Designing a nanobody against 2-C-methyl-D-erythritol 4-phosphate cytidylyltransferase

The surface this nanobody covers consists mainly of one face of a helix, a neighbouring strand and the loop that joins them. It belongs to 2-C-methyl-D-erythritol 4-phosphate cytidylyltransferase from Bacteroidota, an enzyme of isoprenoid precursor synthesis.

Target sequence: MSSRSKIAIIVAGGSGQRMGSTVPKQFLELAGKPVLYHTIAAFLAAYEDMHIILVLPEAHKASVATVLTAFDRPPSITLVDGGETRFHSVLNGLKLIKQDAVIFVHDGVRPLVSPALIRTCYEQALAKGSAIPAIALKDSIREVDDEGNMAADRTRFRIIQTPQTFLSEILLPAFDQPYDPLFTDEATVVERFGEEVNLVEGEEQNIKITKPQDLVIAAAFLHQGL

Starting nanobody (VHH, 119 residues): EVQLLESGGGEVQPGGSLRLSCAASGFTDDDGDMSWYRQAPGKQREWVSHINYDGNAKYAESVKGRFTISRDNAKNTLYLQMSSLRAEDTAVYYCARARIDGNTAYAVWGQGTLVTVKP

Modelled complex:
């Protein structure tokens, strides 16, 4: 039972407009290679038998060449069209999965996920059904509504990251549910279906690239790892 | 069926120039990005340059300002103009292009062309 197929669904969308560039943000350079290269490389470094399903807009599929040819030994990558929402994009990738698997769902713009975290997620998903990386809040937080604000106990909260990792028999049935705008990530879909969601300790460097300064921060993290 | 064929390699003195070509055939789309790689004896293959369909080019730092990549989309041919060649540029140069075959993307490689810069 420990030898399931390993499948990473990497969701790679976005125009890059918030980054001040005409190049989509998953293809912007980080340390001389596309952001998406680093993301895929982390999964392949964790497990050589990892199958990569890359979900992205049709208009961006030709740019995958830059990612593939950045590898000394380019992987084979399965391409899937993106959908209207994260839910629909993930669903499109899930439709290709017919076997028992451990499925990682990961943001294409989280290039600094470590192979160690990926391996931890795999092992916990096998043991408990799911593994969702989460980190503690470092700053004080306040609960805010139309009438005011109050302190909130930050120890009761976590910041959620990816890869959100599940056994296929948990994730696939959960994505047969109709779309709901309250579905913000895979954990919310699975929880709505009635399955437990299990957290693992995430990593501070596992940031999502959304703004230009995030590339500078990500480059600094890569430099430290040398 | 699909094929990339490099040509234009040879021997040259330091400071010299060469122009490499890569003819692509059998590809059914016109949108493929194309790249040059090189592999020096005893070293891993390294990326040299990349050009997209619209002609936007990128270069490895080690060759920037000395090499120029270009493409002729009508002929489906990729070029690398190499100038100010140095001994460390000695390598087999490979052309590469992504292929999408159904839902699978992978790299197609040429056989390579040898560039030797005399010490």
């Amino acid at each position: 039972m420990s030898s399931r197929s390993k499948i990473a669904i990497i969701v790679a969308g976005g125009s890059g407009q918030r980054m001040g560039s005409t190049v989509p943000k998953q293809f912007l350079e980080l340390a001389g290679k596309p952001v998406l290269y680093h993301t895929i490389a982390a999964f392949l470094a964790a497990y050589e038998d990892m199958h990569i399903i890359l979900v992205l807009p049709e208009a961006h599929k030709a740019s995958v060449a830059t990612v593939l040819t950045a590898f000394d030994r380019p992987p084979s990558i399965t391409l899937v069209d993106g959908g209207e929402t994260r839910f629909h994009s993930v669903l499109n990738g899930l439709k290709l999965i017919k076997q028992d698997a451990v499925i990682f769902v990961h943001d294409g713009v989280r290039p600094l996920v470590s192979p160690a975290l990926i391996r931890t997620c795999y092992e916990q998903a096998l043991a408990k059904g799911s593994a969702i990386p989460a980190i503690a809040l470092k700053d004080s937080i306040r609960e805010v509504d139309d009438e005011g604000n109050m302190a909130a106990d930050r120890t009761r909260f976590r910041i959620i990251q990816t890869p959100q990792t599940f056994l296929s028999e948990i994730l696939l049935p959960a994505f047969d549910q109709p779309y709901d705008p309250l579905f913000t990530d895979e954990a919310t879909v699975v929880e709505r279906f009635g399955e437990e969601v299990n957290l693992v300790e995430g990593e501070e460097q596992n940031i999502k690239i959304t703004k230009p300064q995030d590339l500078v921060i990500a480059a600094a993290f890569l430099h430290q790892g040398l | 069926e699909v094929q990339l064929l490099e040509s234009g390699g040879g021997e040259v003195q330091p400071g010299g120039s060469l122009r490499l070509s890569c003819a692509a055939s059998g590809f059914t789309d016109d949108d493929g990005d194309m790249s040059w790689y090189r592999q020096a004896p005893g070293k891993q293959r390294e990326w040299v340059s990349h050009i997209n369909y619209d002609g936007n080019a990128k270069y490895a730092e080690s060759v920037k300002g000395r090499f120029t990549i270009s493409r002729d989309n009508a002929k489906n041919t990729l070029y690398l103009q190499m100038s100010s060649l140095r001994a460390e540029d000695t390598a087999v140069y490979y052309c590469a292009r992504a292929r999408i075959d159904g839902n699978t993307a992978y790299a197609v490689w040429g056989q390579g062309t040898l560039v030797t810069v005399k010490p």

Numbering runs sequentially along each chain and follows no antibody scheme. All structures and effects described here are computed, not measured in the lab. Each variant is made from, and compared with, the best design so far, called the reference.

1. Ile100Leu, in CDR3, is predicted to bind worse than the starting design. Isoleucine rests against target Lys61 and Leu79, bridging helix and strand, whereas the leucine variant cannot be placed reliably. The two side chains are isomers, so the position of the branch probably matters here.

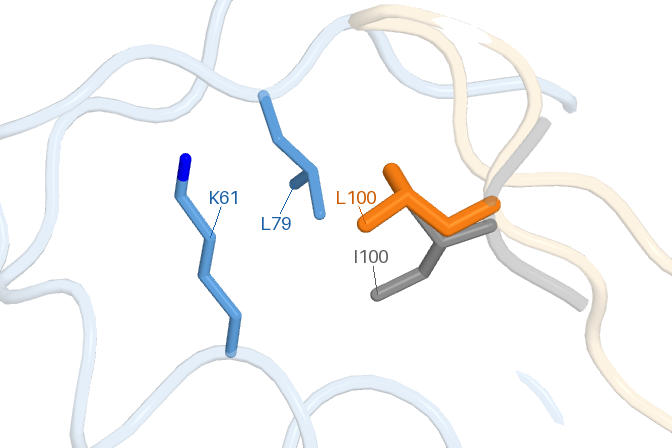
Ile100Leu beside target Lys61 and Leu79, with the old side chain in gray, the new one in orange and target residues in blue. In every panel, a dashed line is a polar contact in that particular model; the discussion ignores those that don't recur across predictions.

2. Asp31Glu, in CDR1, leaves predicted binding about the same. Neither acid makes a lasting contact with the target, which may be why the extra length matters little. Binder Tyr37 picks up a contact with target Asp72, but the reference stays as it is.

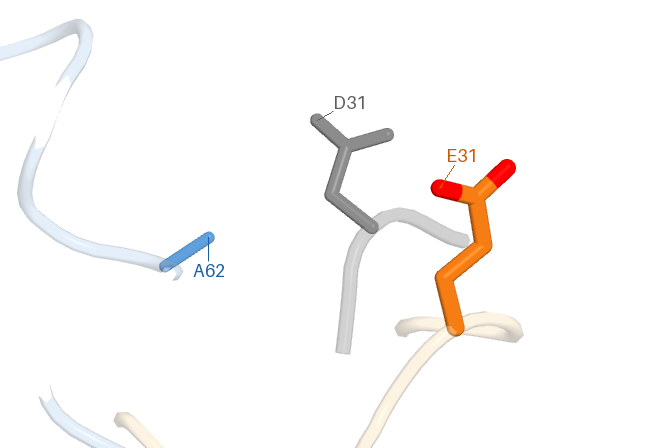
Asp31Glu, shown with target Ala62.

3. With Asn103Trp in CDR3, the nanobody is predicted to bind worse. The backbone of Asn103 hydrogen-bonds to that of target Leu79, and the tryptophan variant has no dependable model. Such a bond needs no particular side chain, so the large indole may simply be hard to accommodate.

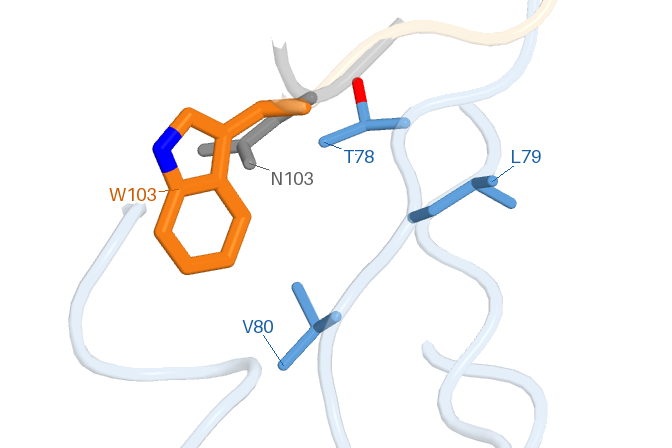
Asn103Trp, with target Thr78, Leu79 and Val80.

4. Thr104Tyr, one step along CDR3, is predicted to bind about as well as the reference and is not kept. Threonine only grazes target Ser76 and Ile77. The tyrosine variant's placement is uncertain, so contacts cannot explain why the ring is tolerated.

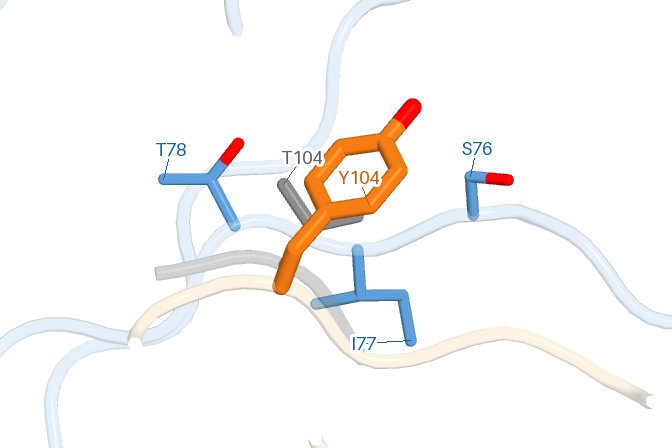
Thr104Tyr alongside target Ser76, Ile77 and Thr78.

5. The CDR3 replacement Ala105Val makes predicted binding worse. Alanine forms a backbone hydrogen bond with target Ile77 and lies against target Leu79, while valine yields no clear arrangement. With the backbones so close, there may be little room beyond a methyl group.

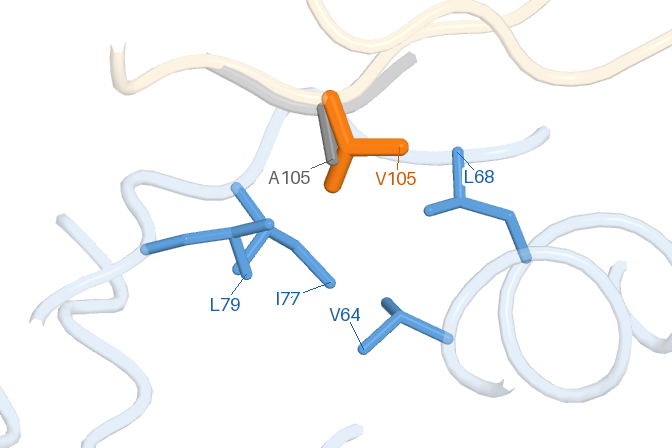
Ala105Val among target Val64, Leu68, Ile77 and Leu79.

6. Ala98Asp, near the start of CDR3, is predicted to bind worse. Alanine touches Ala65 on the target helix. The aspartate variant is not modelled with confidence, but a carboxylate on this largely nonpolar face would probably shed water without finding a good partner.

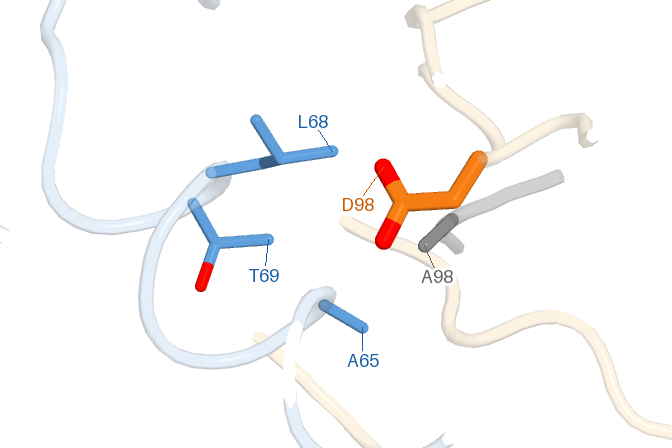
Ala98Asp, with target Ala65, Leu68 and Thr69.

7. Predicted binding hardly moves with Asn103Tyr, so asparagine stays. The backbone bond to target Leu79 survives, and binder Tyr106 gains a contact with target Ser76. The trouble with tryptophan therefore does not seem to extend to every aromatic ring.

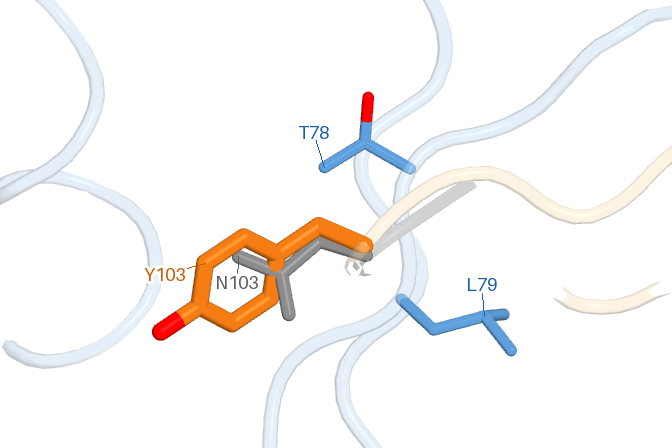
Asn103Tyr next to target Thr78 and Leu79.

8. In CDR2, Lys58Met gives a variant predicted to bind worse. Lysine forms a salt bridge with target Glu29, and methionine offers similar reach without the charge. Losing that pairing is the likely cause, although the new geometry is too uncertain to confirm it.

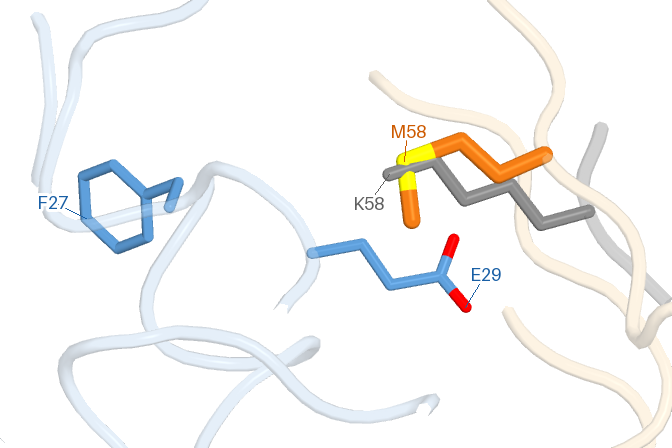
Lys58Met, with target Phe27 and Glu29.

9. Tyr106Leu, in CDR3, is predicted to bind worse. Tyrosine only brushes target Leu68 and Pro75, and no trustworthy arrangement emerges for leucine, so the contacts do not explain the loss. The ring might help shape the binder's own loop.

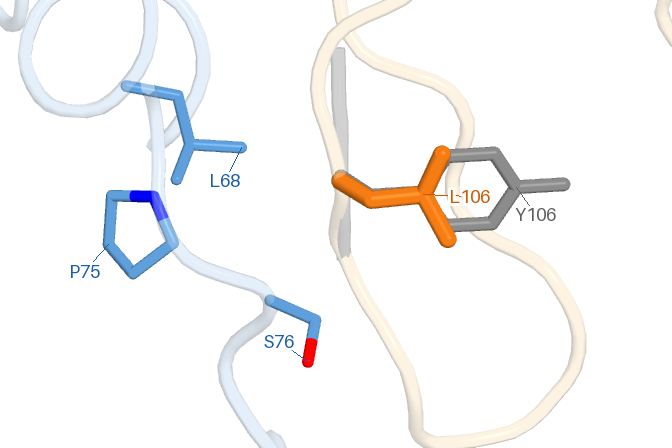
Tyr106Leu near target Leu68, Pro75 and Ser76.

10. Ala107Leu, late in CDR3, is predicted to bind far better and becomes the reference. Alanine reaches only target Pro74, while leucine also meets target Leu68 and Thr69, apparently filling a space between helix and loop with nonpolar surface. Other contacts shift too. Binder Tyr37 trades its packing against target Thr69 for target Asp72, binder Trp47 gains a backbone hydrogen bond to that same aspartate, and binder Tyr106 settles against target Ser76.

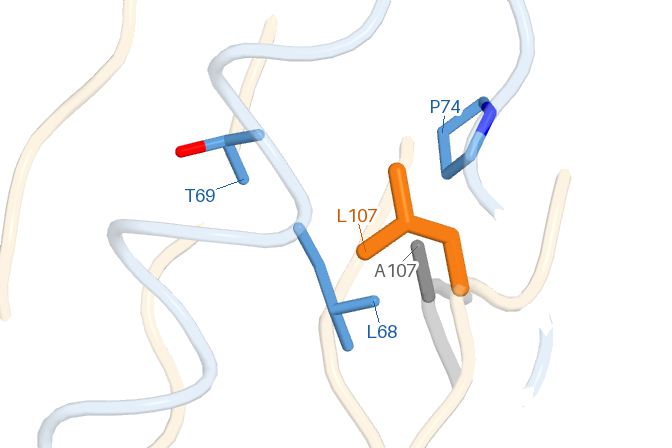
Ala107Leu, with target Leu68, Thr69 and Pro74.

11. Adding Ala98Phe gives a design predicted to bind better, and it is carried forward with Leu107. Where alanine touches only target Ala65, the ring spreads over target Ala62, Val64, Ala65 and Leu68. Covering these nonpolar side chains seems to outweigh the loss of a hydrogen bond between binder Asp33 and target Thr66.

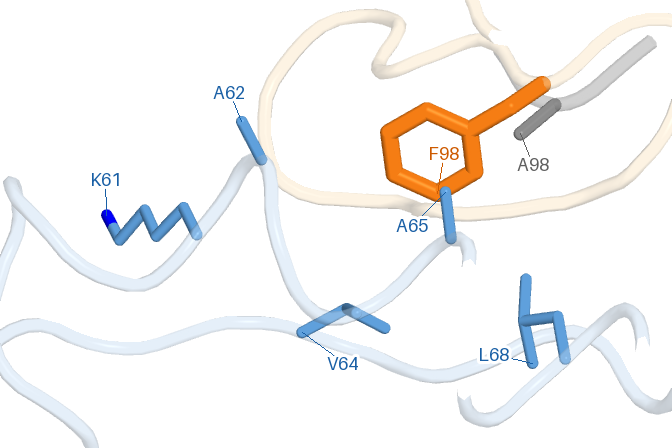
Ala98Phe beside target Lys61, Ala62, Val64, Ala65 and Leu68.

12. Leu107Arg is predicted to bind far worse than this new reference. Leucine fits against target Leu68, Thr69 and Pro74, whereas the arginine variant finds no convincing position. A long, charged side chain is probably a poor match for that mostly nonpolar space.

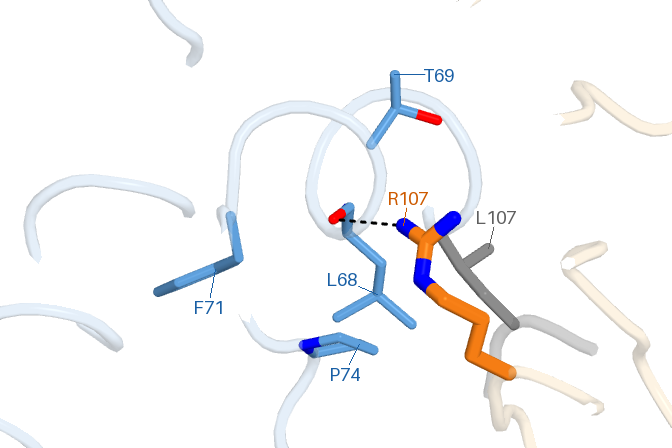
Leu107Arg, with target Leu68, Thr69, Phe71 and Pro74.

13. Asn103Gln makes no real difference to predicted binding and is not retained. Glutamine preserves the backbone bond with target Leu79 and extends to target Leu96, a contact that appears to add little.

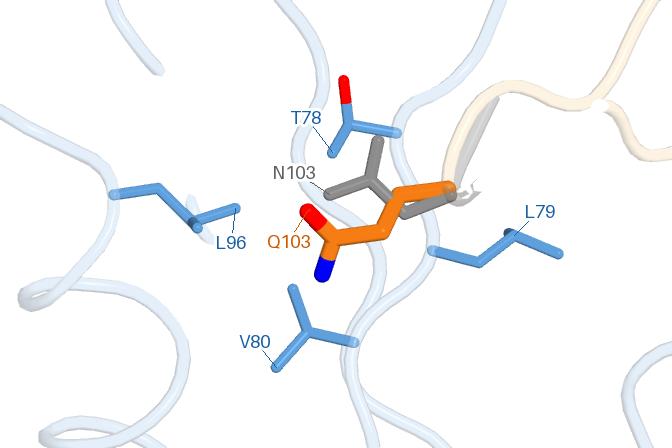
Asn103Gln, with target Thr78, Leu79, Val80 and Leu96.

14. With Phe98Trp, predicted binding is far worse. Phenylalanine covers the target helix from Ala62 to Leu68, but the tryptophan variant has no reliable bound structure. A likely reading is that the site accommodates a single ring but not the wider indole.

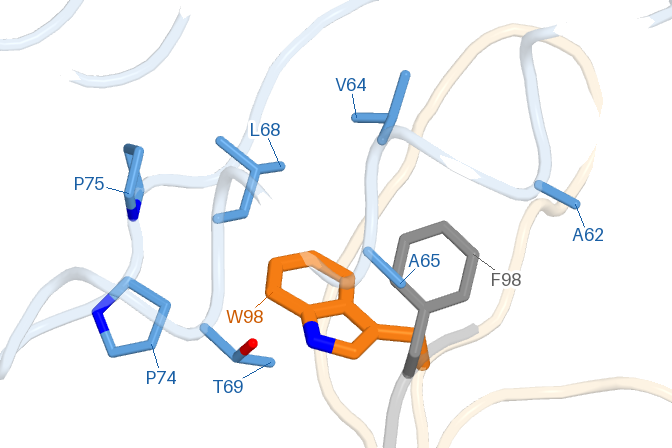
Phe98Trp, with target Ala62, Val64, Ala65, Leu68, Thr69, Pro74 and Pro75.

15. Asn103Leu is predicted to bind much like the reference, which is unchanged. As with glutamine, the backbone bond to target Leu79 holds and the side chain reaches target Leu96. Similar results for polar and nonpolar residues suggest that this position works mainly through its backbone.

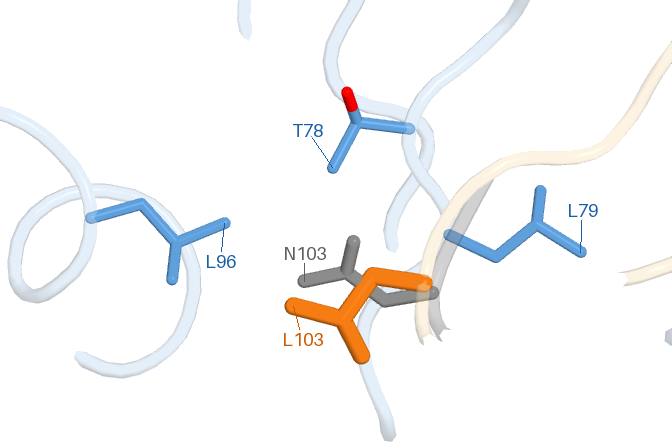
Asn103Leu near target Thr78, Leu79 and Leu96.

16. For Thr104Val, the prediction is essentially unchanged binding, and threonine stays. Both residues skim target Ser76 and Ile77, and valine also lightly touches target Thr78. Since a methyl can stand in for it, the threonine hydroxyl seems to contribute little.

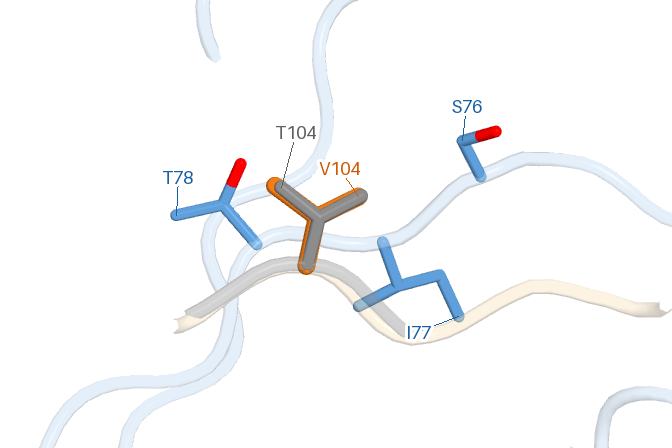
Thr104Val alongside target Ser76, Ile77 and Thr78.

17. Phe98Glu is predicted to bind far worse. Of the ring's contacts, glutamate retains only target Ala65. The losses spread further: binder Trp47 gives up its hydrogen bond to target Asp72, binder Ile100 its contact with target Lys61, and binder Leu107 its contact with target Thr69. As with aspartate, a charge on this helix face appears unfavorable, and here it may unsettle the surrounding interface.

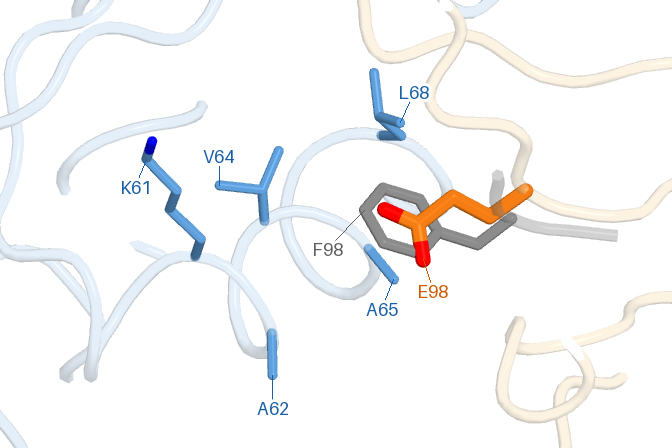
Phe98Glu beside target Lys61, Ala62, Val64, Ala65 and Leu68.

The best design overall is Ala98Phe/Ala107Leu, from variant 11. It is predicted to bind far better than the starting nanobody, with moderate confidence in the modelled interface.

Final sequence: EVQLLESGGGEVQPGGSLRLSCAASGFTDDDGDMSWYRQAPGKQREWVSHINYDGNAKYAESVKGRFTISRDNAKNTLYLQMSSLRAEDTAVYYCARFRIDGNTAYLVWGQGTLVTVKP

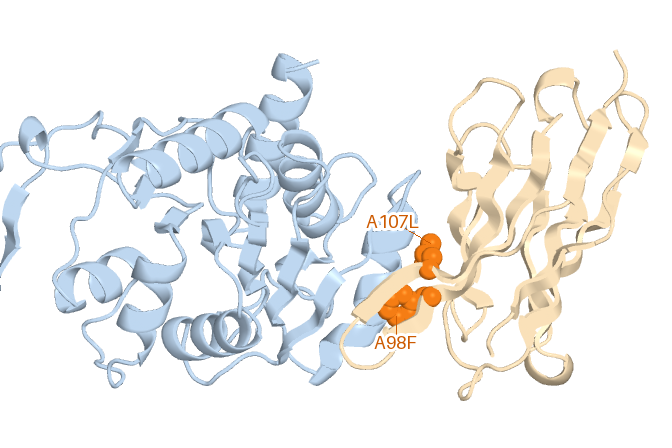
The whole final complex, with the target in pale blue, the binder in pale orange and the Ala98Phe/Ala107Leu side chains as orange spheres.

Against this target, the predictions favor well-fitted hydrophobic side chains in CDR3. Binder Phe98 covers the helix face, Leu107 sits between helix and loop, and Ile100 spans helix and strand. Along the target strand, binder positions 103 and 105 supply backbone hydrogen bonds, with alanine preferred over valine at 105. Positions 103 and 104 accept several side chains without a predicted gain.

Around that core, the predictions favor keeping binder Lys58 opposite target Glu29 and keeping tyrosine at binder position 106. In the final model, binder Tyr37, Trp47, His50 and Trp109 also engage the target from Thr69 to Pro74, though no variant tests them. The replacements to avoid in the binder are acids at 98, arginine at 107, tryptophan at 98 or 103, and even the conservative leucine at 100, since shape appears to matter here as well as hydrophobicity.